Researcher: The target is a DUF2190 domain-containing protein from Corynebacterium: MSAINIVTERGPRTFKAVKDIKGGQIVMAGDGGVEPATADAEKVIGVAITDGGPQTAPEDNNLVVQKPEHVAVAYSGMEVYLETTAQLTFGDKVGADAEGKAKAYSAGSVVGVVTDQAPSATRALVRLD

The starting antibody Fv is: VH: QVQLVETGGGLVQPGGSLRLSCEASEITISEYLMTWVRQAPGKGLEWVSLILDDEHAALSDSLKGRFTVSRDNSKNTMNLEMNSLRAGDTAVYYCARRNYRGGNALDVWGQGTTVTVSS VL: AIQLTQSPSSLSASVGDRVTITCQATHDIKSDLNWYQQKPGKAPKLLIYDASRLHTGVPSRFSGSGFGTTFTFTISSLQPEDIATYFCHQSDSYMDIFGPGTKVEIK

Predicted starting complex, target first:
Amino acid sequence: MSAINIVTERGPRTFKAVKDIKGGQIVMAGDGGVEPATADAEKVIGVAITDGGPQTAPEDNNLVVQKPEHVAVAYSGMEVYLETTAQLTFGDKVGADAEGKAKAYSAGSVVGVVTDQAPSATRALVRLD
Amino acid sequence: QVQLVETGGGLVQPGGSLRLSCEASEITISEYLMTWVRQAPGKGLEWVSLILDDEHAALSDSLKGRFTVSRDNSKNTMNLEMNSLRAGDTAVYYCARRNYRGGNALDVWGQGTTVTVSS
Amino acid sequence: AIQLTQSPSSLSASVGDRVTITCQATHDIKSDLNWYQQKPGKAPKLLIYDASRLHTGVPSRFSGSGFGTTFTFTISSLQPEDIATYFCHQSDSYMDIFGPGTKVEIK
């Protein structure tokens, strides 16, 4: 170990959700915050690990818990499970697909790499880029 | 090993206040999403709150206005301030860590601290 | 918000029996479902995450399956130390939603 202490990796960061986001979605830069990534998104910020969305109307008094305006986002170096649109394999590069899902990389930001040695048909553990 | 320890529980009269603390060891609490969950005697588990960061948290609607949650990064603790306590708040209060590598499951729990509200 | 139900609410079985517990969600939650064991007087303990993945150190007699709205938890060969209440839990939201629990006893 060196005399210079290595700063531990940062935990999730919060961003304002400018559209409705569900936990597990890849997110991209939006106007003043983040939104669900589209297919081949080029400005991927990371992966939401909580729900969030804009507060655009007065609160309903139906006693339903109001979701936060901010989402926690996992990013570079963190490992998260992503919903996949097709079967992925250990070591695949990952890109964004529609609705913040993941696919084998084709274009846009590299979201990360599959570190799951046995991904399911619909989920894989991905180390974020 | 990673440990969470809750403190601050006790016996309190209705209308009283308590402050619970969850101290973490072997992890930096700010690197994880942290939650409070409570369990009334003989009942199931009930979500209380999730802290997102120093400025953002979610709290169960039934507890808004009475409870607040905060984090003290210098002490590596999450706190739950409970005011205007009533009999229905009698429970064991757990803090737990969400682990994003494990599907956001609660993979580490404290042993709990008991809050009893009785006249 | 999502609601979870469990069936049965309680059961008794013999050592060595296969035990199956079902969790039902009111909305499609894909595989965002976890299972916990809680012994009397103790905190819950994670067993299964992401519907079917075994948490580190959990015996292989425990398993989970399901996708969407219906999930199954199985103990392949019930042991005396498995007396507990079992809870399903939905994550990947800002809330932690729990099922009401299933009490498992040895008869």

Modeller: All structures and effects of edits discussed here are computed predictions, not measurements.

Researcher: Numbering each chain sequentially, the first round pairs heavy chain (HC) G102L with light chain (LC) K30S. HC Gly102 grazes target Tyr81, and LC Lys30 rests against target Glu83. Does binding improve over the start?

Modeller: Yes, predicted binding improves, and both edits enter the running best. HC Leu102 makes no lasting contact, LC Ser30 only brushes target Glu83 and Arg123, and HC Glu31 now meets target Glu9. These contacts don't explain the gain, and neither edit can be credited alone.

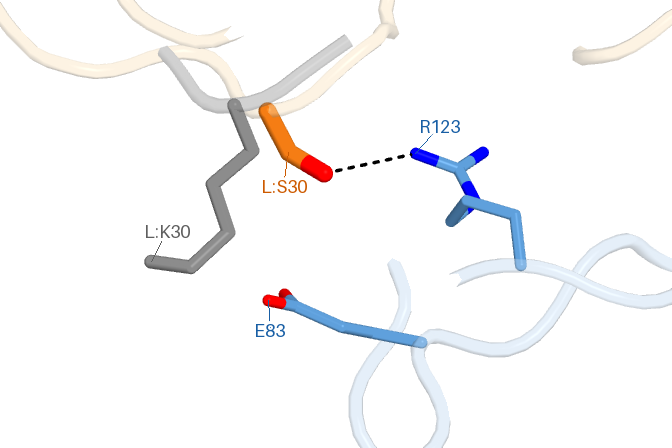
LC K30S near target Glu83 and Arg123, with the old side chain gray, the new one orange and target residues blue. Each close-up shows one of several predicted models, with close polar atoms joined by dashes; the text follows the consensus of the predictions, so the two can differ.

Researcher: HC Leu33 lies against target Pro12, Ile49 and Ala72, while HC Asn104 hydrogen-bonds to that isoleucine's backbone. With HC L33F and HC N104M, would the binder lose grip?

Modeller: Yes, its predicted grip loosens sharply. No reliable pose emerges, so the new contacts are unknown. Phenylalanine may crowd the nonpolar patch, and methionine cannot replace the amide's hydrogen bond, but either could be responsible.

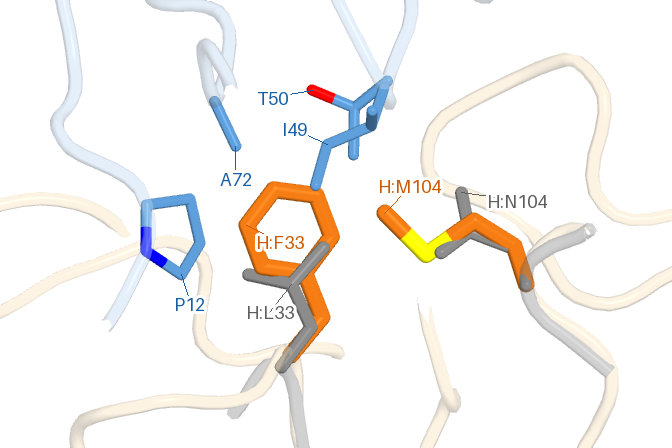
HC L33F and HC N104M laid onto the earlier pose, with target Pro12, Ile49, Thr50 and Ala72.

Researcher: LC Ser30 lightly touches target Glu83 and Arg123. Does LC S30D disrupt association?

Modeller: No, modelled association is essentially unaffected, and serine stays. The aspartate sits near the like charge of target Glu83, while LC Asp92 gains a salt bridge to target Arg123. Repulsion and attraction may roughly cancel.

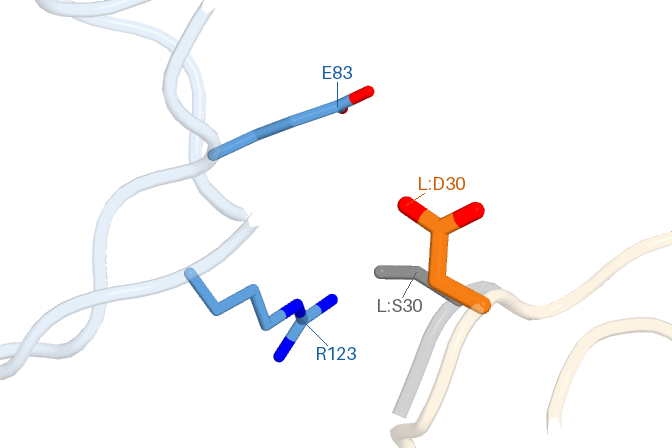
LC S30D beside target Glu83 and Arg123.

Researcher: HC Leu50 skims target Thr50, and HC Arg98 skims target Ile49 and Thr50. Would HC L50V with HC R98L bind less well than the running best?

Modeller: Yes, less well, by prediction. HC Val50 has no steady contact, and HC Leu98 just reaches target Ile49. LC Asp92 also loses contact with target Gly23, and LC Ser93 its hydrogen bond to target Asp51. One or both original residues may help position neighbouring loops.

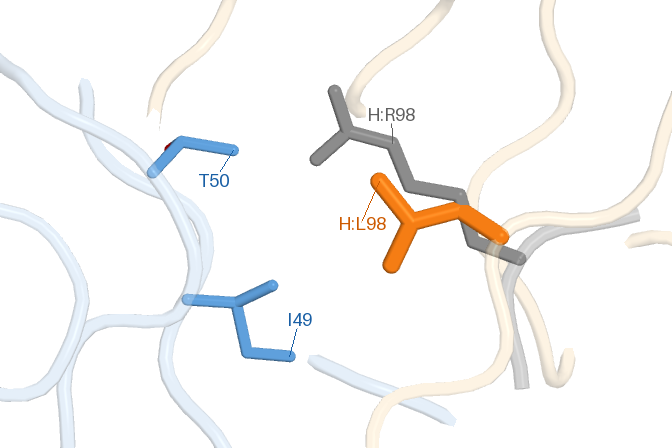
HC R98L beside target Ile49 and Thr50.

Researcher: How's binding affected by HC N104M with LC D28Q? HC Asn104 bonds to the backbone of target Ile49, and LC Asp28 has no regular target partner.

Modeller: Very negatively, in the prediction. HC Met104 leans on target Ile49 without the hydrogen bond, and LC Gln28 stays clear of the target. LC Tyr94 also loses a bond to the backbone of target Gln66. I suspect nonpolar contact is a poor substitute for the asparagine's bond, though that edit isn't isolated.

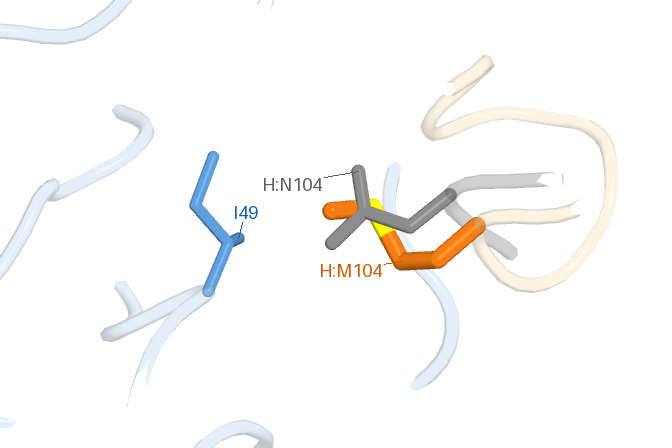
HC N104M beside target Ile49.

Researcher: Neither HC Leu102 nor LC Ile29 consistently touches the target. Compared with the running best, does HC L102P with LC I29L improve binding?

Modeller: No, predicted binding declines steeply, leaving no dependable pose. Direct contacts offer no explanation. Proline could distort HC CDR3 by restricting its backbone, or leucine's different branching could unsettle LC CDR1.

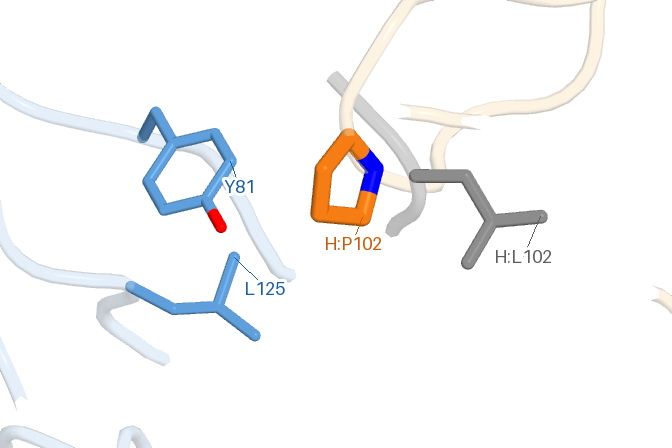
HC L102P with target Tyr81 and Leu125.

Researcher: This round has HC R98Q alone, replacing the arginine that grazes target Ile49 and Thr50. Would the variant lose grip?

Modeller: Yes, its modelled grip loosens greatly, and it cannot be placed with confidence. Such faint contacts don't account for that. Since the variant carrying leucine here also suffers, arginine's charge or reach may support the binding loops.

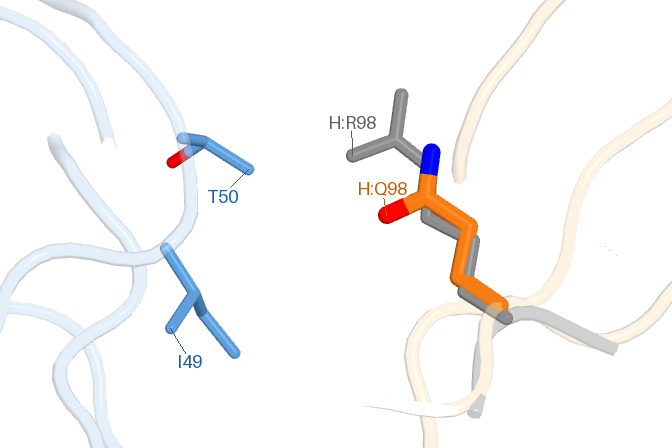
HC R98Q laid onto the earlier pose, with target Ile49 and Thr50.

Researcher: HC Tyr100 presses against target Met78 and Val80. LC Arg53 lies against target Tyr81, hydrogen-bonds to it and forms a salt bridge with target Asp116. Does HC Y100F with LC R53K disrupt association?

Modeller: Yes, predicted association is severely disrupted, with no trustworthy pose. Both edits look conservative, but phenylalanine lacks the hydroxyl, and lysine lacks arginine's flat, hydrogen-bonding guanidinium group. Either loss could matter.

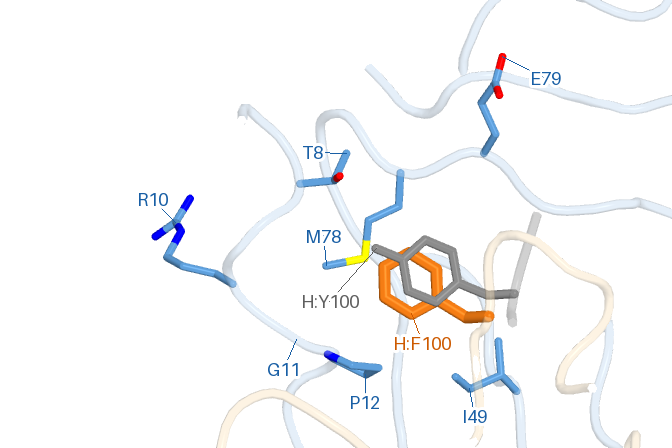
HC Y100F with target residues including Pro12, Ile49 and Met78.

Researcher: HC Glu31 contacts target Arg10, Gly11 and the similarly charged Glu9. LC Ser93 hydrogen-bonds to target Asp51. How's binding affected by HC E31S with LC S93T?

Modeller: It isn't, really, according to the prediction, so neither is kept. HC Ser31 touches target Glu9 and bonds to its backbone, while LC Thr93 meets target Asp51 without a hydrogen bond. A gain at one site may offset a loss at the other.

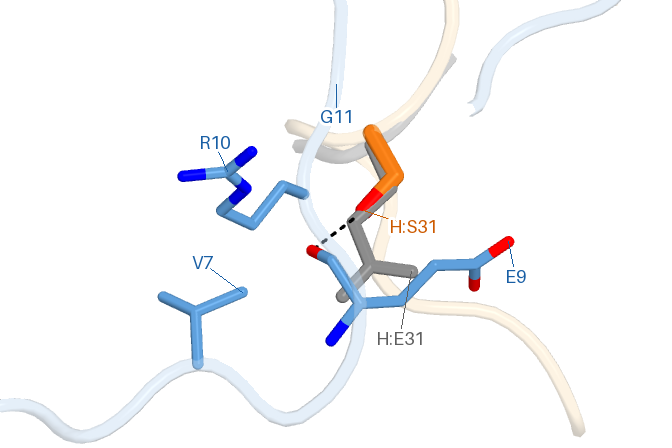
HC E31S with target Val7, Glu9, Arg10 and Gly11.

Researcher: In the running best, LC Asp32 only brushes target Arg123. Does LC D32N improve binding?

Modeller: No, computed binding declines heavily, and no convincing pose remains. Removing a negative charge near an arginine is a tempting explanation, but so slight a contact cannot establish it.

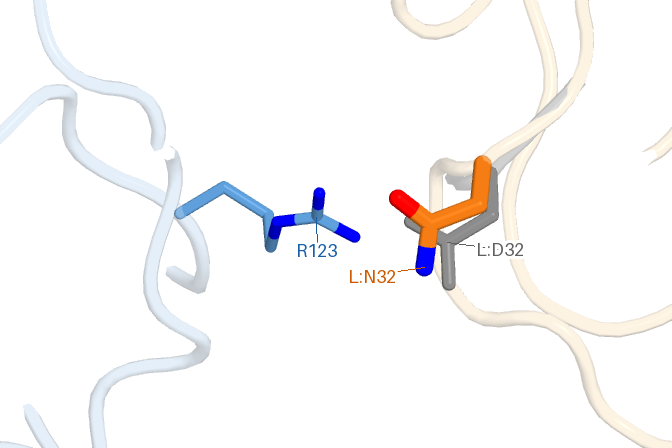
LC D32N laid onto the earlier pose, with target Arg123.

Researcher: If that same aspartate beside target Arg123 were replaced through LC D32P, would the binder lose grip?

Modeller: No, its predicted grip tightens, and this becomes the running best. LC Pro32 settles against target Arg123. The backbones of LC Ile29 and LC Ser30 gain hydrogen bonds to target Lys22 and Arg123 respectively, although LC Ser31 loses its bond to that arginine. HC Tyr100 also bonds backbone to backbone with target Tyr81. So the charge is dispensable, and proline's ring may supply packing and a loop shape that asparagine cannot.

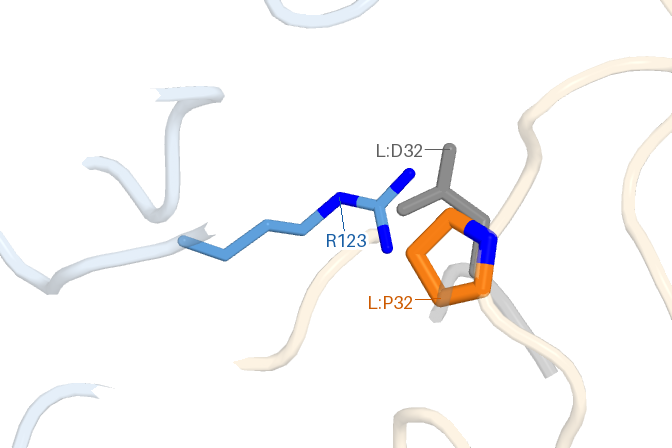
LC D32P beside target Arg123.

Researcher: HC Arg101 lies against target Glu79 and Leu125, forming a salt bridge with the glutamate. LC Ser31 skims target Lys22 and Arg123. Does HC R101Y with LC S31W disrupt association?

Modeller: Yes, modelled association is badly disrupted. HC Tyr101 contacts target Met78 and Glu79 without the salt bridge, and LC Trp31 reaches target Gly23 and Ile49. HC Tyr100 and LC Asp50 lose their hydrogen bonds to target Tyr81, and LC Ile29 its bond to target Lys22. The lost charge, the added bulk or both may be responsible.

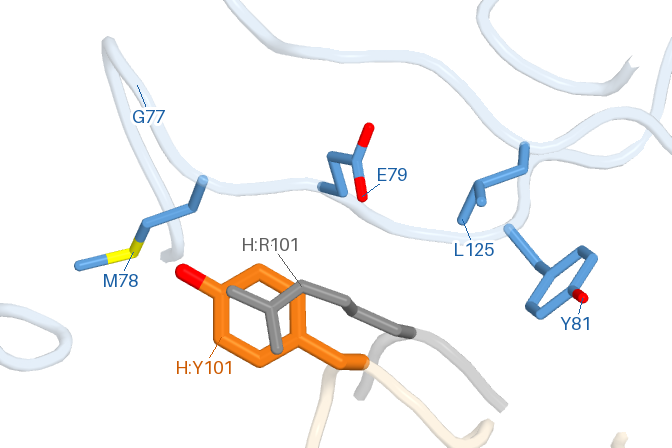
HC R101Y with target Gly77, Met78, Glu79, Tyr81 and Leu125.

Researcher: LC Tyr94 rests on target Thr50 and Pro68 and hydrogen-bonds to the backbone of target His70. Would LC Y94W bind less well than the running best?

Modeller: No, it is expected to bind better, and the edit is carried forward. LC Trp94 keeps the contact with target Pro68 and bonds instead to the backbone of target Asp51. The indole probably suits these loops by combining a broad ring face with a well-placed hydrogen-bond donor.

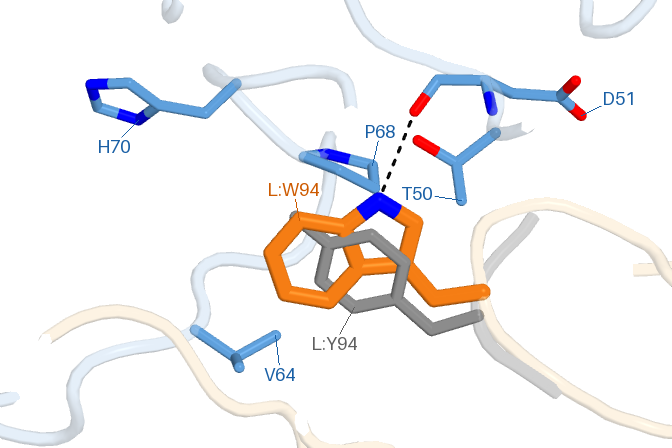
LC Y94W with target Thr50, Asp51, Val64, Pro68 and His70.

Researcher: How's binding affected by HC N104I with LC W94R? HC Asn104 still bonds to target Ile49, and LC Trp94 engages target Asp51 and Pro68.

Modeller: The predicted effect is strongly negative, with no settled pose. Isoleucine's side chain cannot hydrogen-bond, and arginine replaces an aromatic surface with a flexible, charged chain. Their contributions can't be separated.

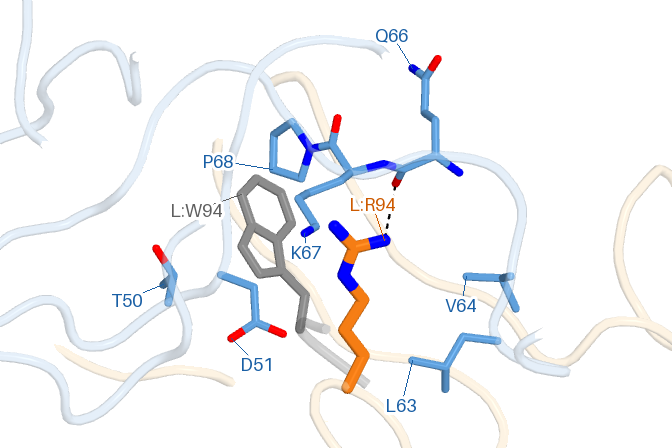
LC W94R with target residues including Thr50, Asp51 and Pro68.

Researcher: HC Tyr100 now nestles against target Pro12, Ile49 and Met78, with its backbone bonded to target Tyr81. Does HC Y100R improve binding over the running best?

Modeller: No, predicted binding declines sharply. The pose shifts, and HC Arg100 merely grazes target Ile49 and Met78 through Tyr81. This largely nonpolar patch probably accommodates a ring much better than a charge.

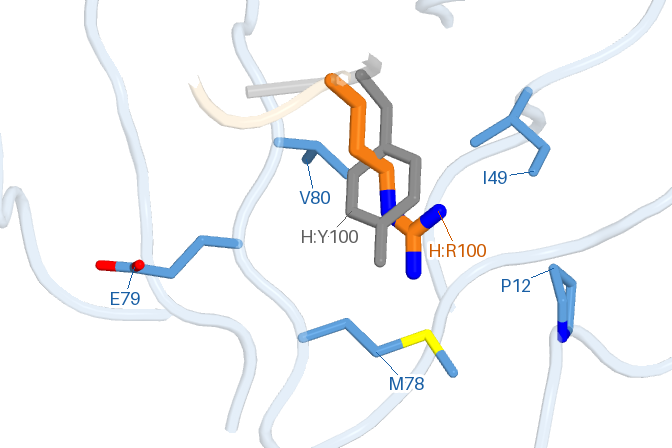
HC Y100R with target Pro12, Ile49, Met78, Glu79 and Val80.

Researcher: Which design is best overall?

Modeller: The one carrying HC G102L, LC K30S, LC D32P and LC Y94W. It has a confidently modelled interface and is predicted to bind far better than the start: VH: QVQLVETGGGLVQPGGSLRLSCEASEITISEYLMTWVRQAPGKGLEWVSLILDDEHAALSDSLKGRFTVSRDNSKNTMNLEMNSLRAGDTAVYYCARRNYRLGNALDVWGQGTTVTVSS VL: AIQLTQSPSSLSASVGDRVTITCQATHDISSPLNWYQQKPGKAPKLLIYDASRLHTGVPSRFSGSGFGTTFTFTISSLQPEDIATYFCHQSDSWMDIFGPGTKVEIK

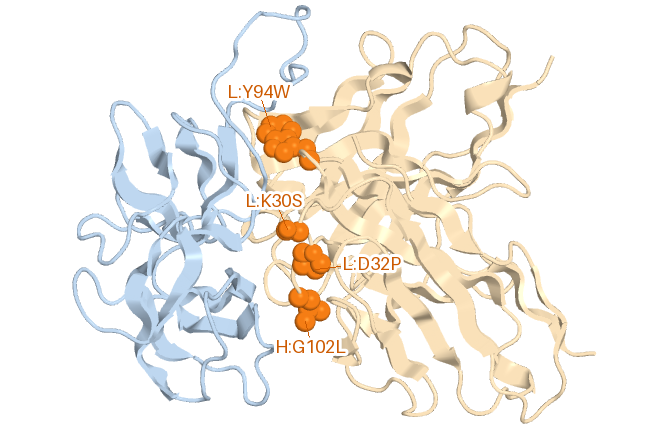
The final complex, with the target pale blue, the binder pale orange and side chains that differ from the start as orange spheres.

Researcher: What does this target want from a binder?

Modeller: The predictions favor tyrosine at HC 100 and leucine at HC 33 on the nonpolar surface around target Ile49, with HC Asn104 bonding to its backbone. Around these, HC Arg101 pairs with target Glu79, LC Arg53 with target Tyr81 and Asp116, and LC Asp50 with target Tyr81 and Arg123. The clearest gains come from a rigid proline at LC 32 against target Arg123 and a tryptophan at LC 94 between target Asp51 and Pro68.

They disfavor arginine at HC 100, asparagine at LC 32 and replacing HC Arg98, however little it touches. On the weaker evidence of paired edits, they also discourage nonpolar replacements for HC Asn104, extra bulk at HC 33 or LC 31, proline at HC 102, and exchanging the salt-bridging arginines.